# Side-chain replacements in a minibinder for a CdiI immunity protein

The target is a CdiI immunity protein domain-containing protein from Hyphomicrobiales, possibly just one domain of it.

Target sequence: MGCSLSPELSSLIDAHRVAFETFEATHEDDENFLTASRAEDLARYDVALRTCVSDAEFVGKLRYLLEIERSLWGDPEFLTQFGSIAVAVKEYLDQSATPQ

Starting minibinder sequence: GKSFNKIADLPDRGIELYVSKDEDEAMIFDKKTGEEKKIKVSDLTDFEKKKIKALLKAVNEGKEVDEEQAEAIVDHILYKIKKISQ

Structure prediction before any mutation:
């Protein structure tokens, strides 16, 4: 156990799963190829940028992003420096530094 | 010599991303230093290959290139080049 996702974050994750599967299924000659590529990218960053209400939710977000980034780019040791994981960490730390 | 097509320009970093005409090599050019870093496309994941093809397709169709996707690809390619050379 250990993490609990808000309905809002769960919805974004579900949307990304659909976009990811759609892009993976879309052939490069398909007229929808560019749209599917951008939709996957935007949905992945929508997850990364979603403000978390707790540390436990943030850990859950990171677990999802780590699993996705590993399948996309490979070596997970490097992924924490780039991509959606780095964005998610920066967002969470910035939220903590400038509370509203 | 291979012929390369530019598929992205990242001016904030002074870097350009290229793919060879036969699409079997990617190259990152550092405009500040003049350094070229190349990798075989066969060393990339299927996802990376598809994203590179998307950038090339956008260029070929005269569409705006997604700079955020290009930057992510550049970062991952640079990492893989460093890892392969070790």
């Amino acid at each position: 156990m250990g993490c609990s996702l808000s309905p809002e974050l769960s919805s974004l994750i579900d949307a990304h799963r659909v976009a990811f599967e759609t892009f993976e299924a879309t052939h490069e000659d398909d007229e929808n190829f560019l749209t599917a590529s951008r939709a996957e990218d935007l949905a992945r960053y929508d997850v990364a940028l979603r403000t978390c209400v707790s540390d436990a939710e943030f850990v859950g977000k990171l677990r999802y992003l780590l699993e996705i980034e590993r399948s996309l780019w490979g070596d997970p040791e490097f992924l924490t420096q780039f991509g959606s994981i780095a964005v998610a960490v920066k967002e969470y730390l910035d939220q903590s530094a400038t509370p509203q | 010599g291979k012929s390369f097509n530019k598929i992205a320009d990242l001016p904030d970093r002074g870097i350009e991303l290229y793919v060879s005409k036969d699409e079997d090599e990617a190259m990152i050019f550092d405009k500040k230093t003049g350094e070229e870093k190349k990798i075989k496309v066969s060393d990339l994941t299927d996802f990376e290959k598809k994203k590179i093809k998307a950038l090339l397709k956008a260029v070929n169709e005269g569409k705006e290139v997604d700079e955020e996707q290009a930057e992510a690809i550049v970062d991952h390619i640079l990492y893989k080049i460093k890892k392969i050379s070790q």

All structures and binding outcomes here come from computer prediction, and none was measured at the bench.

## Design 1: Phe47Asp

With Phe47Asp, computed binding goes down sharply from that of the starting sequence, our template until a better design takes over. Phe47, in the binder's first helix, rests against the target's Phe23, Glu40, Leu72 and Trp73. The aspartate version cannot be placed on the target with confidence. Putting a negative charge among largely oily side chains, and near a glutamate, is probably costly.

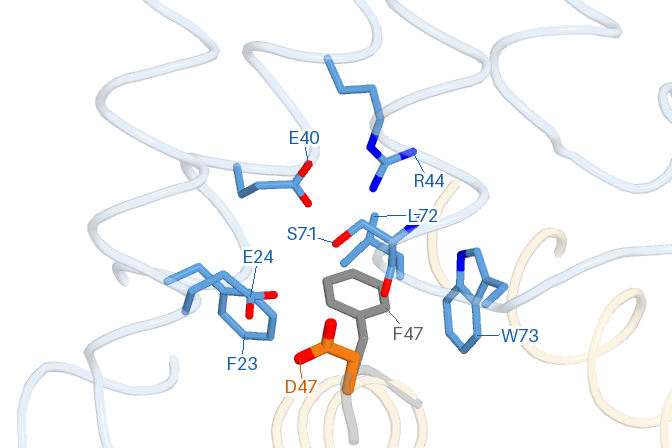
Phe47Asp beside the target's Phe23, Glu40, Leu72 and Trp73, with the old side chain in gray, the new one in orange and target residues in blue. The close-ups each come from a single predicted structure, whose polar contacts are dashed; the text counts only contacts that most of the models share.

## Design 2: Phe47Ala

Phe47Ala scores below the template. Alanine still touches the target's Leu72 but cannot reach Phe23, Glu40 or Trp73. Since it brings no charge, the result suggests that the ring's bulk matters in its own right. The template keeps Phe47.

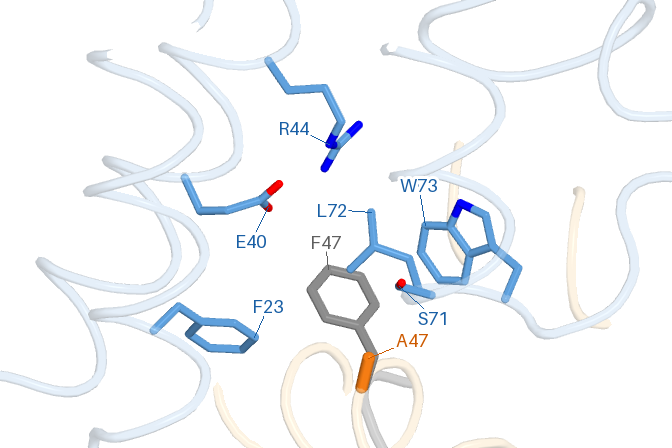
Phe47Ala among the target's Phe23, Glu40, Leu72 and Trp73.

## Design 3: Lys50Arg

Lys50Arg leaves computed binding about where it was. Lys50, in the binder's first helix, hydrogen-bonds to the backbone of the target's Phe23, Glu24 and Thr26, where a helix gives way to a loop, and lies against Phe23 and Phe33. Arginine keeps all of this except the bond to Glu24. Either long, positive side chain seems to suit the site, and the lysine stays.

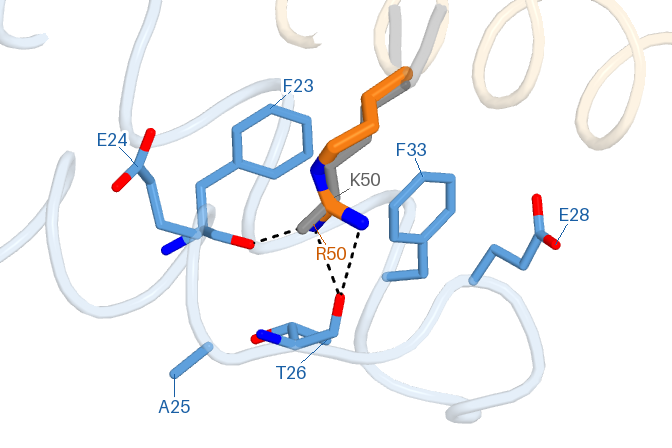
Lys50Arg with the target's Phe23, Glu24, Thr26 and Phe33.

## Design 4: Lys57Phe

Lys57Phe is predicted to impair binding. Further along the binder's first helix, Lys57 lies against the target's Phe33 and Leu34. A ring might seem a natural partner for them, yet this design yields no reliable bound arrangement. Perhaps lysine's flexible chain fits where a rigid ring cannot, so an oily neighborhood alone does not guarantee room for an aromatic.

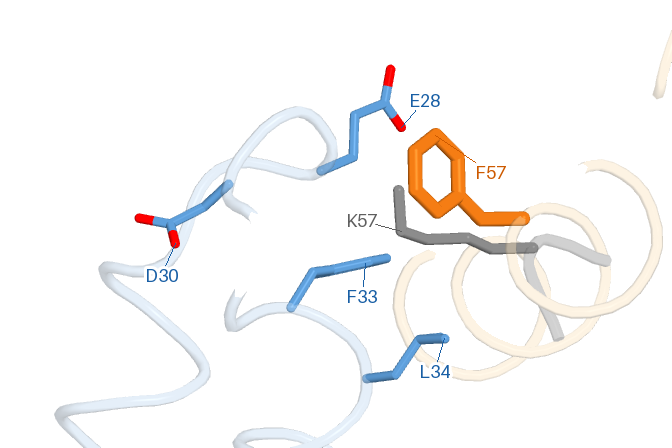
Lys57Phe near the target's Glu28, Asp30, Phe33 and Leu34.

## Design 5: Tyr79Leu

The modelled interaction gets weaker with Tyr79Leu. Tyr79, in the binder's second helix, sits against Asp75 and Phe78 in a target loop. Leucine retains only Phe78. The longer, flatter tyrosine probably covers this loop better, and it remains in the template.

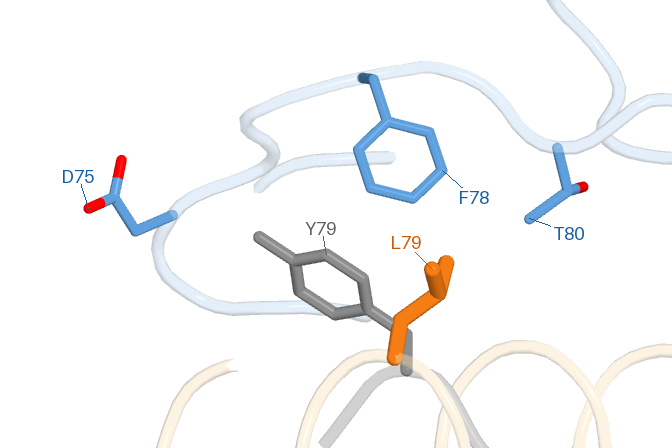
Tyr79Leu next to the target's Asp75, Phe78 and Thr80.

## Design 6: Gly14Pro

Gly14Pro scores about level with the template. Position 14 lies in the binder's second strand, and neither residue makes lasting contact with the target. Elsewhere, the binder's Thr45 comes to rest on the target's Leu72, and its Tyr79 on the target's Gln81. These additions bring no clear predicted benefit, and the replacement is not kept.

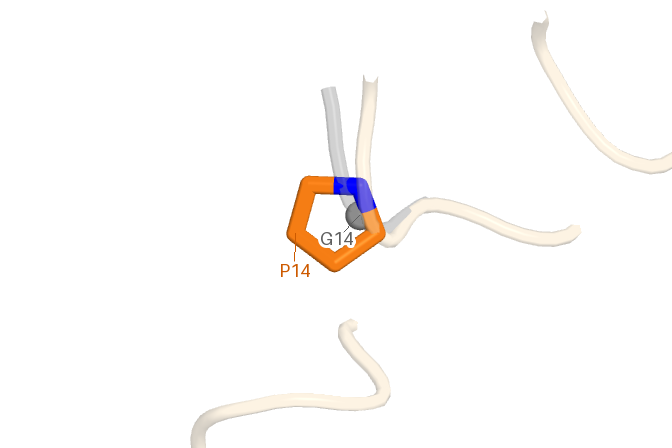
Gly14Pro, with no target residue near enough to be drawn.

## Design 7: Ala54Pro

Ala54Pro is predicted to diminish binding greatly. Ala54, within the binder's first helix, sets its methyl group against the target's Phe33. With proline, the placement of the binder becomes uncertain. Proline lacks the backbone hydrogen that helical bonding needs, so it may distort a helix that carries much of the interface.

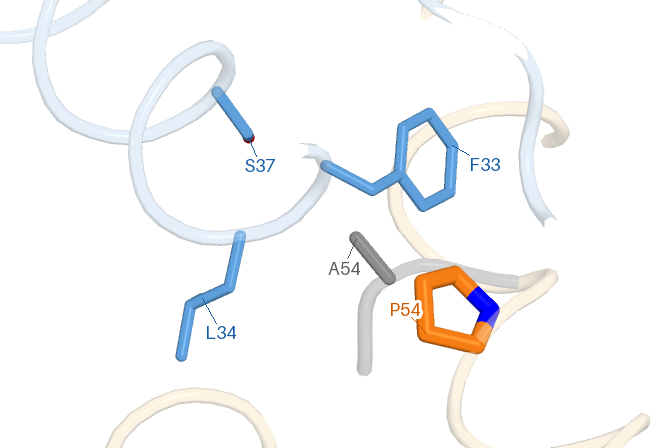
Ala54Pro facing the target's Phe33, Leu34 and Ser37.

## Design 8: Ala54Tyr

Computed binding goes down with Ala54Tyr. The tyrosine meets the target's Leu34 and Ser37 instead of Phe33. The binder's Lys51 also loses touch with the target's Phe23, while the binder's Glu68 is no longer close to the like-charged target Asp41. A large ring appears to shift the fit in a space that suits a methyl group.

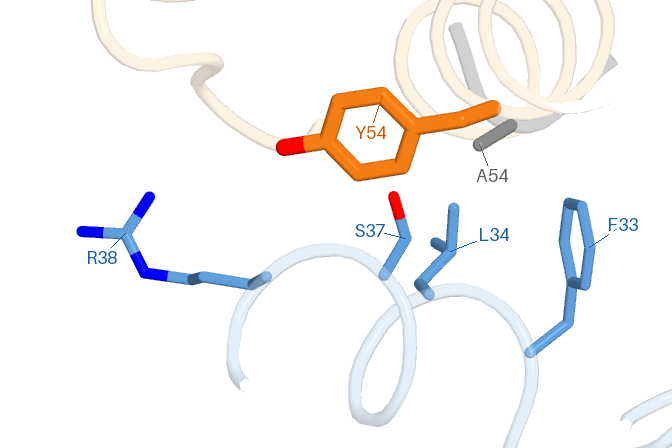
Ala54Tyr with the target's Phe33, Leu34, Ser37 and Arg38.

## Design 9: Ala54Glu

Ala54Glu ranks below the template. Where alanine sits against the target's Phe33, glutamate gives no dependable model of the complex. It adds both size and charge beside a nonpolar ring. Taken together, the replacements at binder position 54 point to a need for something small and helix-friendly, and alanine stays.

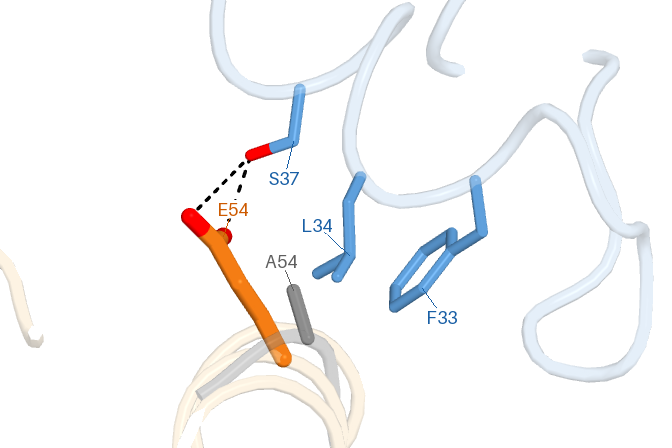
Ala54Glu beside the target's Phe33, Leu34 and Ser37.

## Design 10: Glu68Met

Glu68Met makes no appreciable difference to predicted binding. Glu68, in the binder's second helix, lies near the target's Asp41, which shares its negative charge. Methionine removes that pairing and leans on the target's Tyr45, but the binder's Asp75 loses contact with the target's Phe82. Gain and loss may cancel, and the template is unchanged.

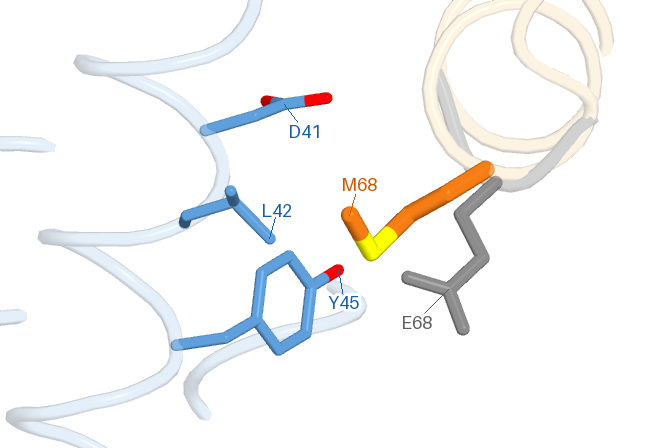
Glu68Met near the target's Asp41, Leu42 and Tyr45.

## Design 11: Glu71Gln

Glu71Gln is predicted to boost binding greatly, and this design becomes the template. Glu71, in the binder's second helix, has no persistent target contact, whereas glutamine settles against Phe82 in a target loop. The binder's Ala72 now touches that ring too.

The effects spread further. The binder's Phe47 gains the target's Phe20 and Glu24 while leaving Trp73. The binder's Glu68 no longer sits close to the target's Asp41, and its Gln69 loses a hydrogen bond to the target's Ser37. Glutamine has nearly the shape of glutamate without the charge, which plausibly lets this helix approach an aromatic ring on an acidic target.

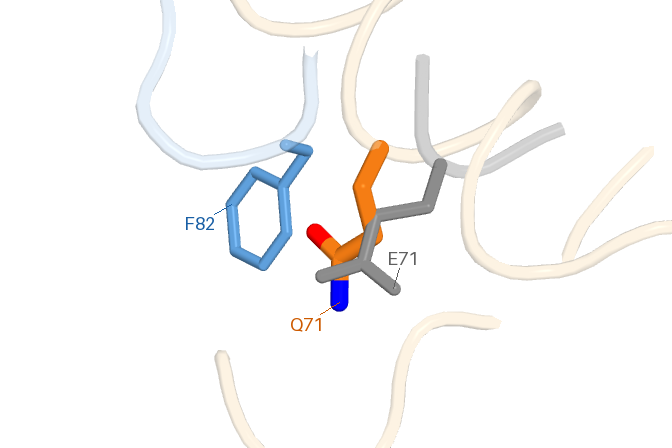
Glu71Gln and the target's Phe82.

## Design 12: Gln69Val

With Gln69Val, the modelled interaction gets stronger. In the template, Gln69 of the binder's second helix only grazes the target's Asp41. Valine sits properly against that residue, and the binder's Asp66 is no longer near its like charge. A compact side chain may simply fit more snugly here. Val69 joins Gln71 in the template.

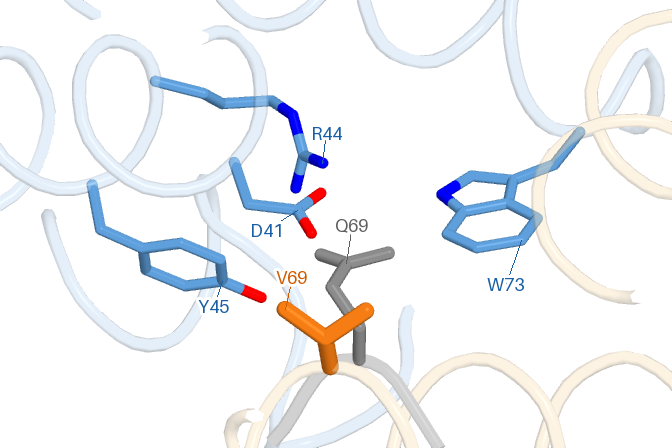
Gln69Val among the target's Asp41, Arg44, Tyr45 and Trp73.

## Design 13: Phe47Gly

Phe47Gly scores far below the template. The binder's Phe47 now contacts the target's Phe20, Phe23, Glu24 and Leu72, while glycine merely brushes Leu72. The binder's Lys51 picks up the target's Trp73, but its Lys80 loses a hydrogen bond to that residue's backbone. As with alanine, removing the ring probably leaves a gap, and glycine may also loosen the helix.

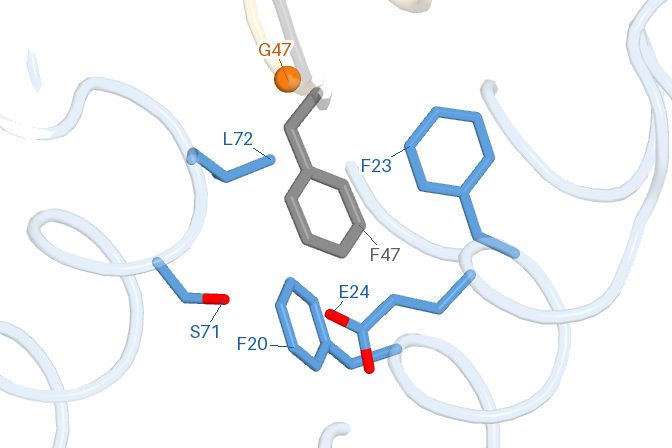
Phe47Gly with the target's Phe20, Phe23, Glu24 and Leu72.

## Design 14: Ala72Gly

Computed binding goes down steeply with Ala72Gly. Ala72, in the binder's second helix, nestles against the target's Trp73 and Phe82, whereas glycine keeps only a faint contact with Trp73. The binder's Asp75 also parts from the target's Phe78, though its Phe47 regains the target's Glu40. The methyl group likely both fills the space beside the rings and steadies the helix, and it is retained.

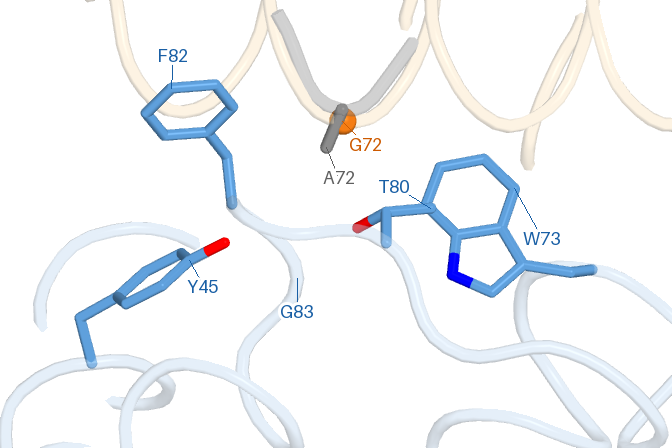
Ala72Gly near the target's Tyr45, Trp73 and Phe82.

## Design 15: His76Arg

His76Arg is predicted to impair binding severely. His76, a turn further along the binder's second helix, hydrogen-bonds to the target's Trp73 and lies against both Trp73 and Phe78. Arginine still touches both but loses the bond.

Its neighbors suffer too: the binder's Ala72, Ile73 and Asp75 lose the target's Phe82, Trp73 and Phe78, respectively, and the binder's Asp66 again nears the target's Asp41. The longer side chain may prop the helix away from the aromatic patch, so histidine stays.

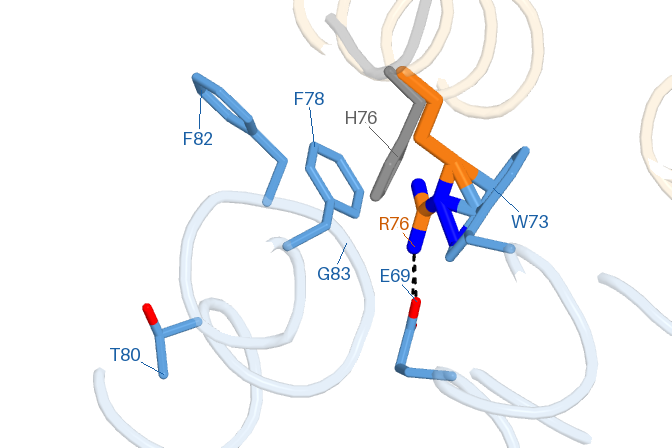
His76Arg among the target's Glu69, Trp73, Phe78 and Phe82.

## Design 16: Glu64Leu

Glu64Leu is predicted to improve binding, and it enters the template alongside Val69 and Gln71. Position 64 lies in a binder loop, where neither glutamate nor leucine holds a steady contact with the target. The contacts therefore do not explain the gain. Less negative charge facing an acidic target is one possibility.

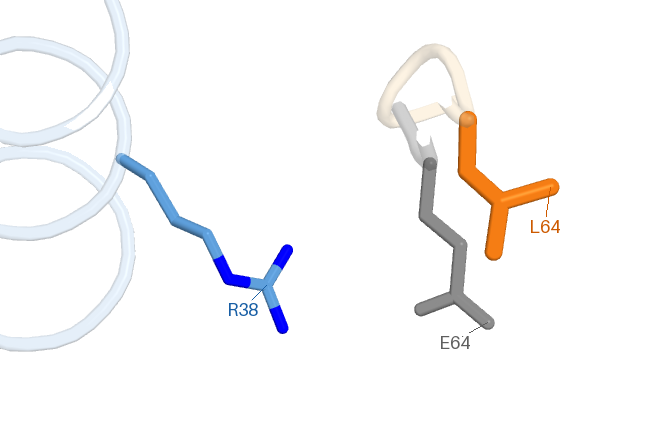
Glu64Leu and the target's Arg38.

## Design 17: Gln71Ile

Under Gln71Ile, the modelled interaction gets weaker. Both side chains at binder position 71 rest on the target's Phe82, so the contacts do not reveal why. Isoleucine is uncharged too, which suggests that removing glutamate's charge is only part of the story. Glutamine's slender shape or polar tip may also matter, and it stays.

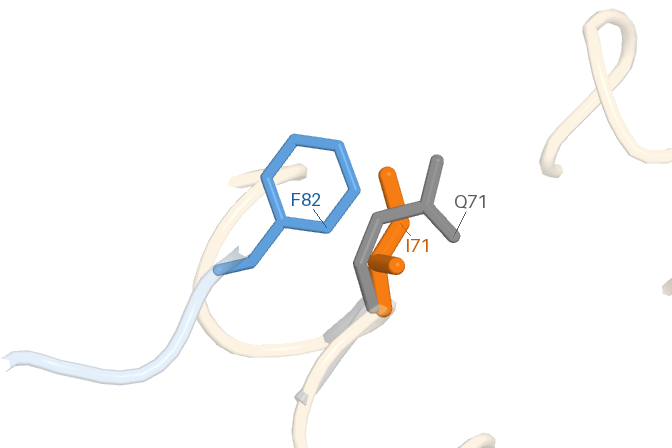
Gln71Ile beside the target's Phe82.

## Design 18: Phe47Asp

Made on the current template, Phe47Asp again sends computed binding far down. The binder's Phe47 contacts the target's Phe20, Phe23, Glu24, Glu40 and Leu72. Aspartate keeps only Leu72 and brings its charge close to that of Glu24. The binder's Asp66 gains a salt bridge to the target's Arg38, but its Asp75 loses the target's Phe78 and Thr80, including a hydrogen bond to the latter. The improvements elsewhere apparently cannot make up for the missing ring.

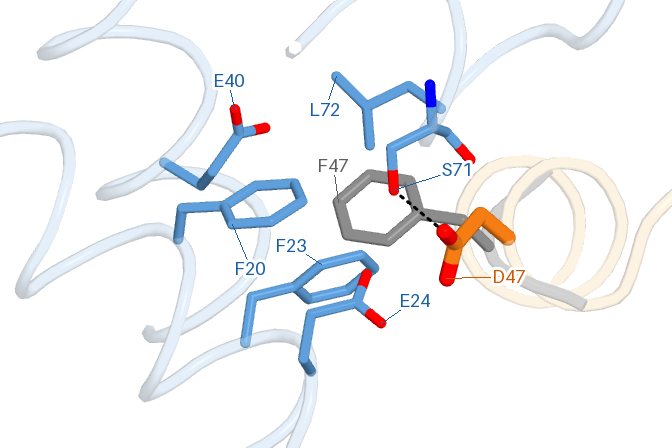
Phe47Asp with the target's Phe20, Phe23, Glu24, Glu40 and Leu72.

## The resulting design

The best design overall is design 16, carrying Glu64Leu+Gln69Val+Glu71Gln. It scores far above the starting minibinder, and its interface is predicted with confidence.

Final sequence: GKSFNKIADLPDRGIELYVSKDEDEAMIFDKKTGEEKKIKVSDLTDFEKKKIKALLKAVNEGKLVDEEVAQAIVDHILYKIKKISQ

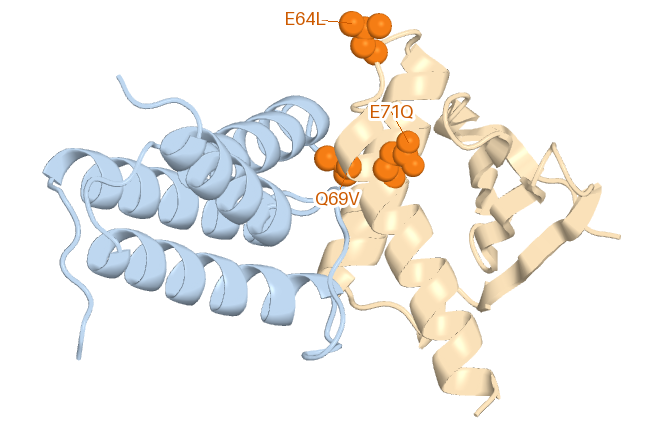
The whole final complex, with the target in pale blue, the binder in pale orange and the side chains that differ from the start as orange spheres.

## What this target wants from a binder

The predictions favor two binder helices laid against the target's aromatic patches. On the first, they favor a large nonpolar ring at position 47, against the target's Phe20, Phe23 and Leu72. Position 50 suits lysine or arginine, reaching the target's backbone around Phe23 and Thr26. Position 54 suits a small alanine against the target's Phe33, and position 57 prefers lysine to phenylalanine. The binder's Lys51, Lys53, Lys80 and Lys83 form modelled salt bridges with target acids, although none of them was varied.

On the second helix, the predictions favor close packing around the target's Trp73, Phe78 and Phe82. That means neutral glutamine at binder position 71, alanine at 72, a hydrogen-bonding histidine at 76 and tyrosine at 79. They also favor valine at 69, against the target's Asp41, and, for unclear reasons, leucine at 64.

The predictions argue against shrinking position 47 or making it acidic, against proline, bulk or charge at 54, and against glycine at 72 or arginine at 76. Shedding a binder glutamate helps computed binding at 64 and 71 but not at 68, and added hydrophobicity lowers it at 57 and, relative to glutamine, at 71. What they favor is a side chain matched in size and shape to its site, with negative charge kept away from the target's aromatic rings.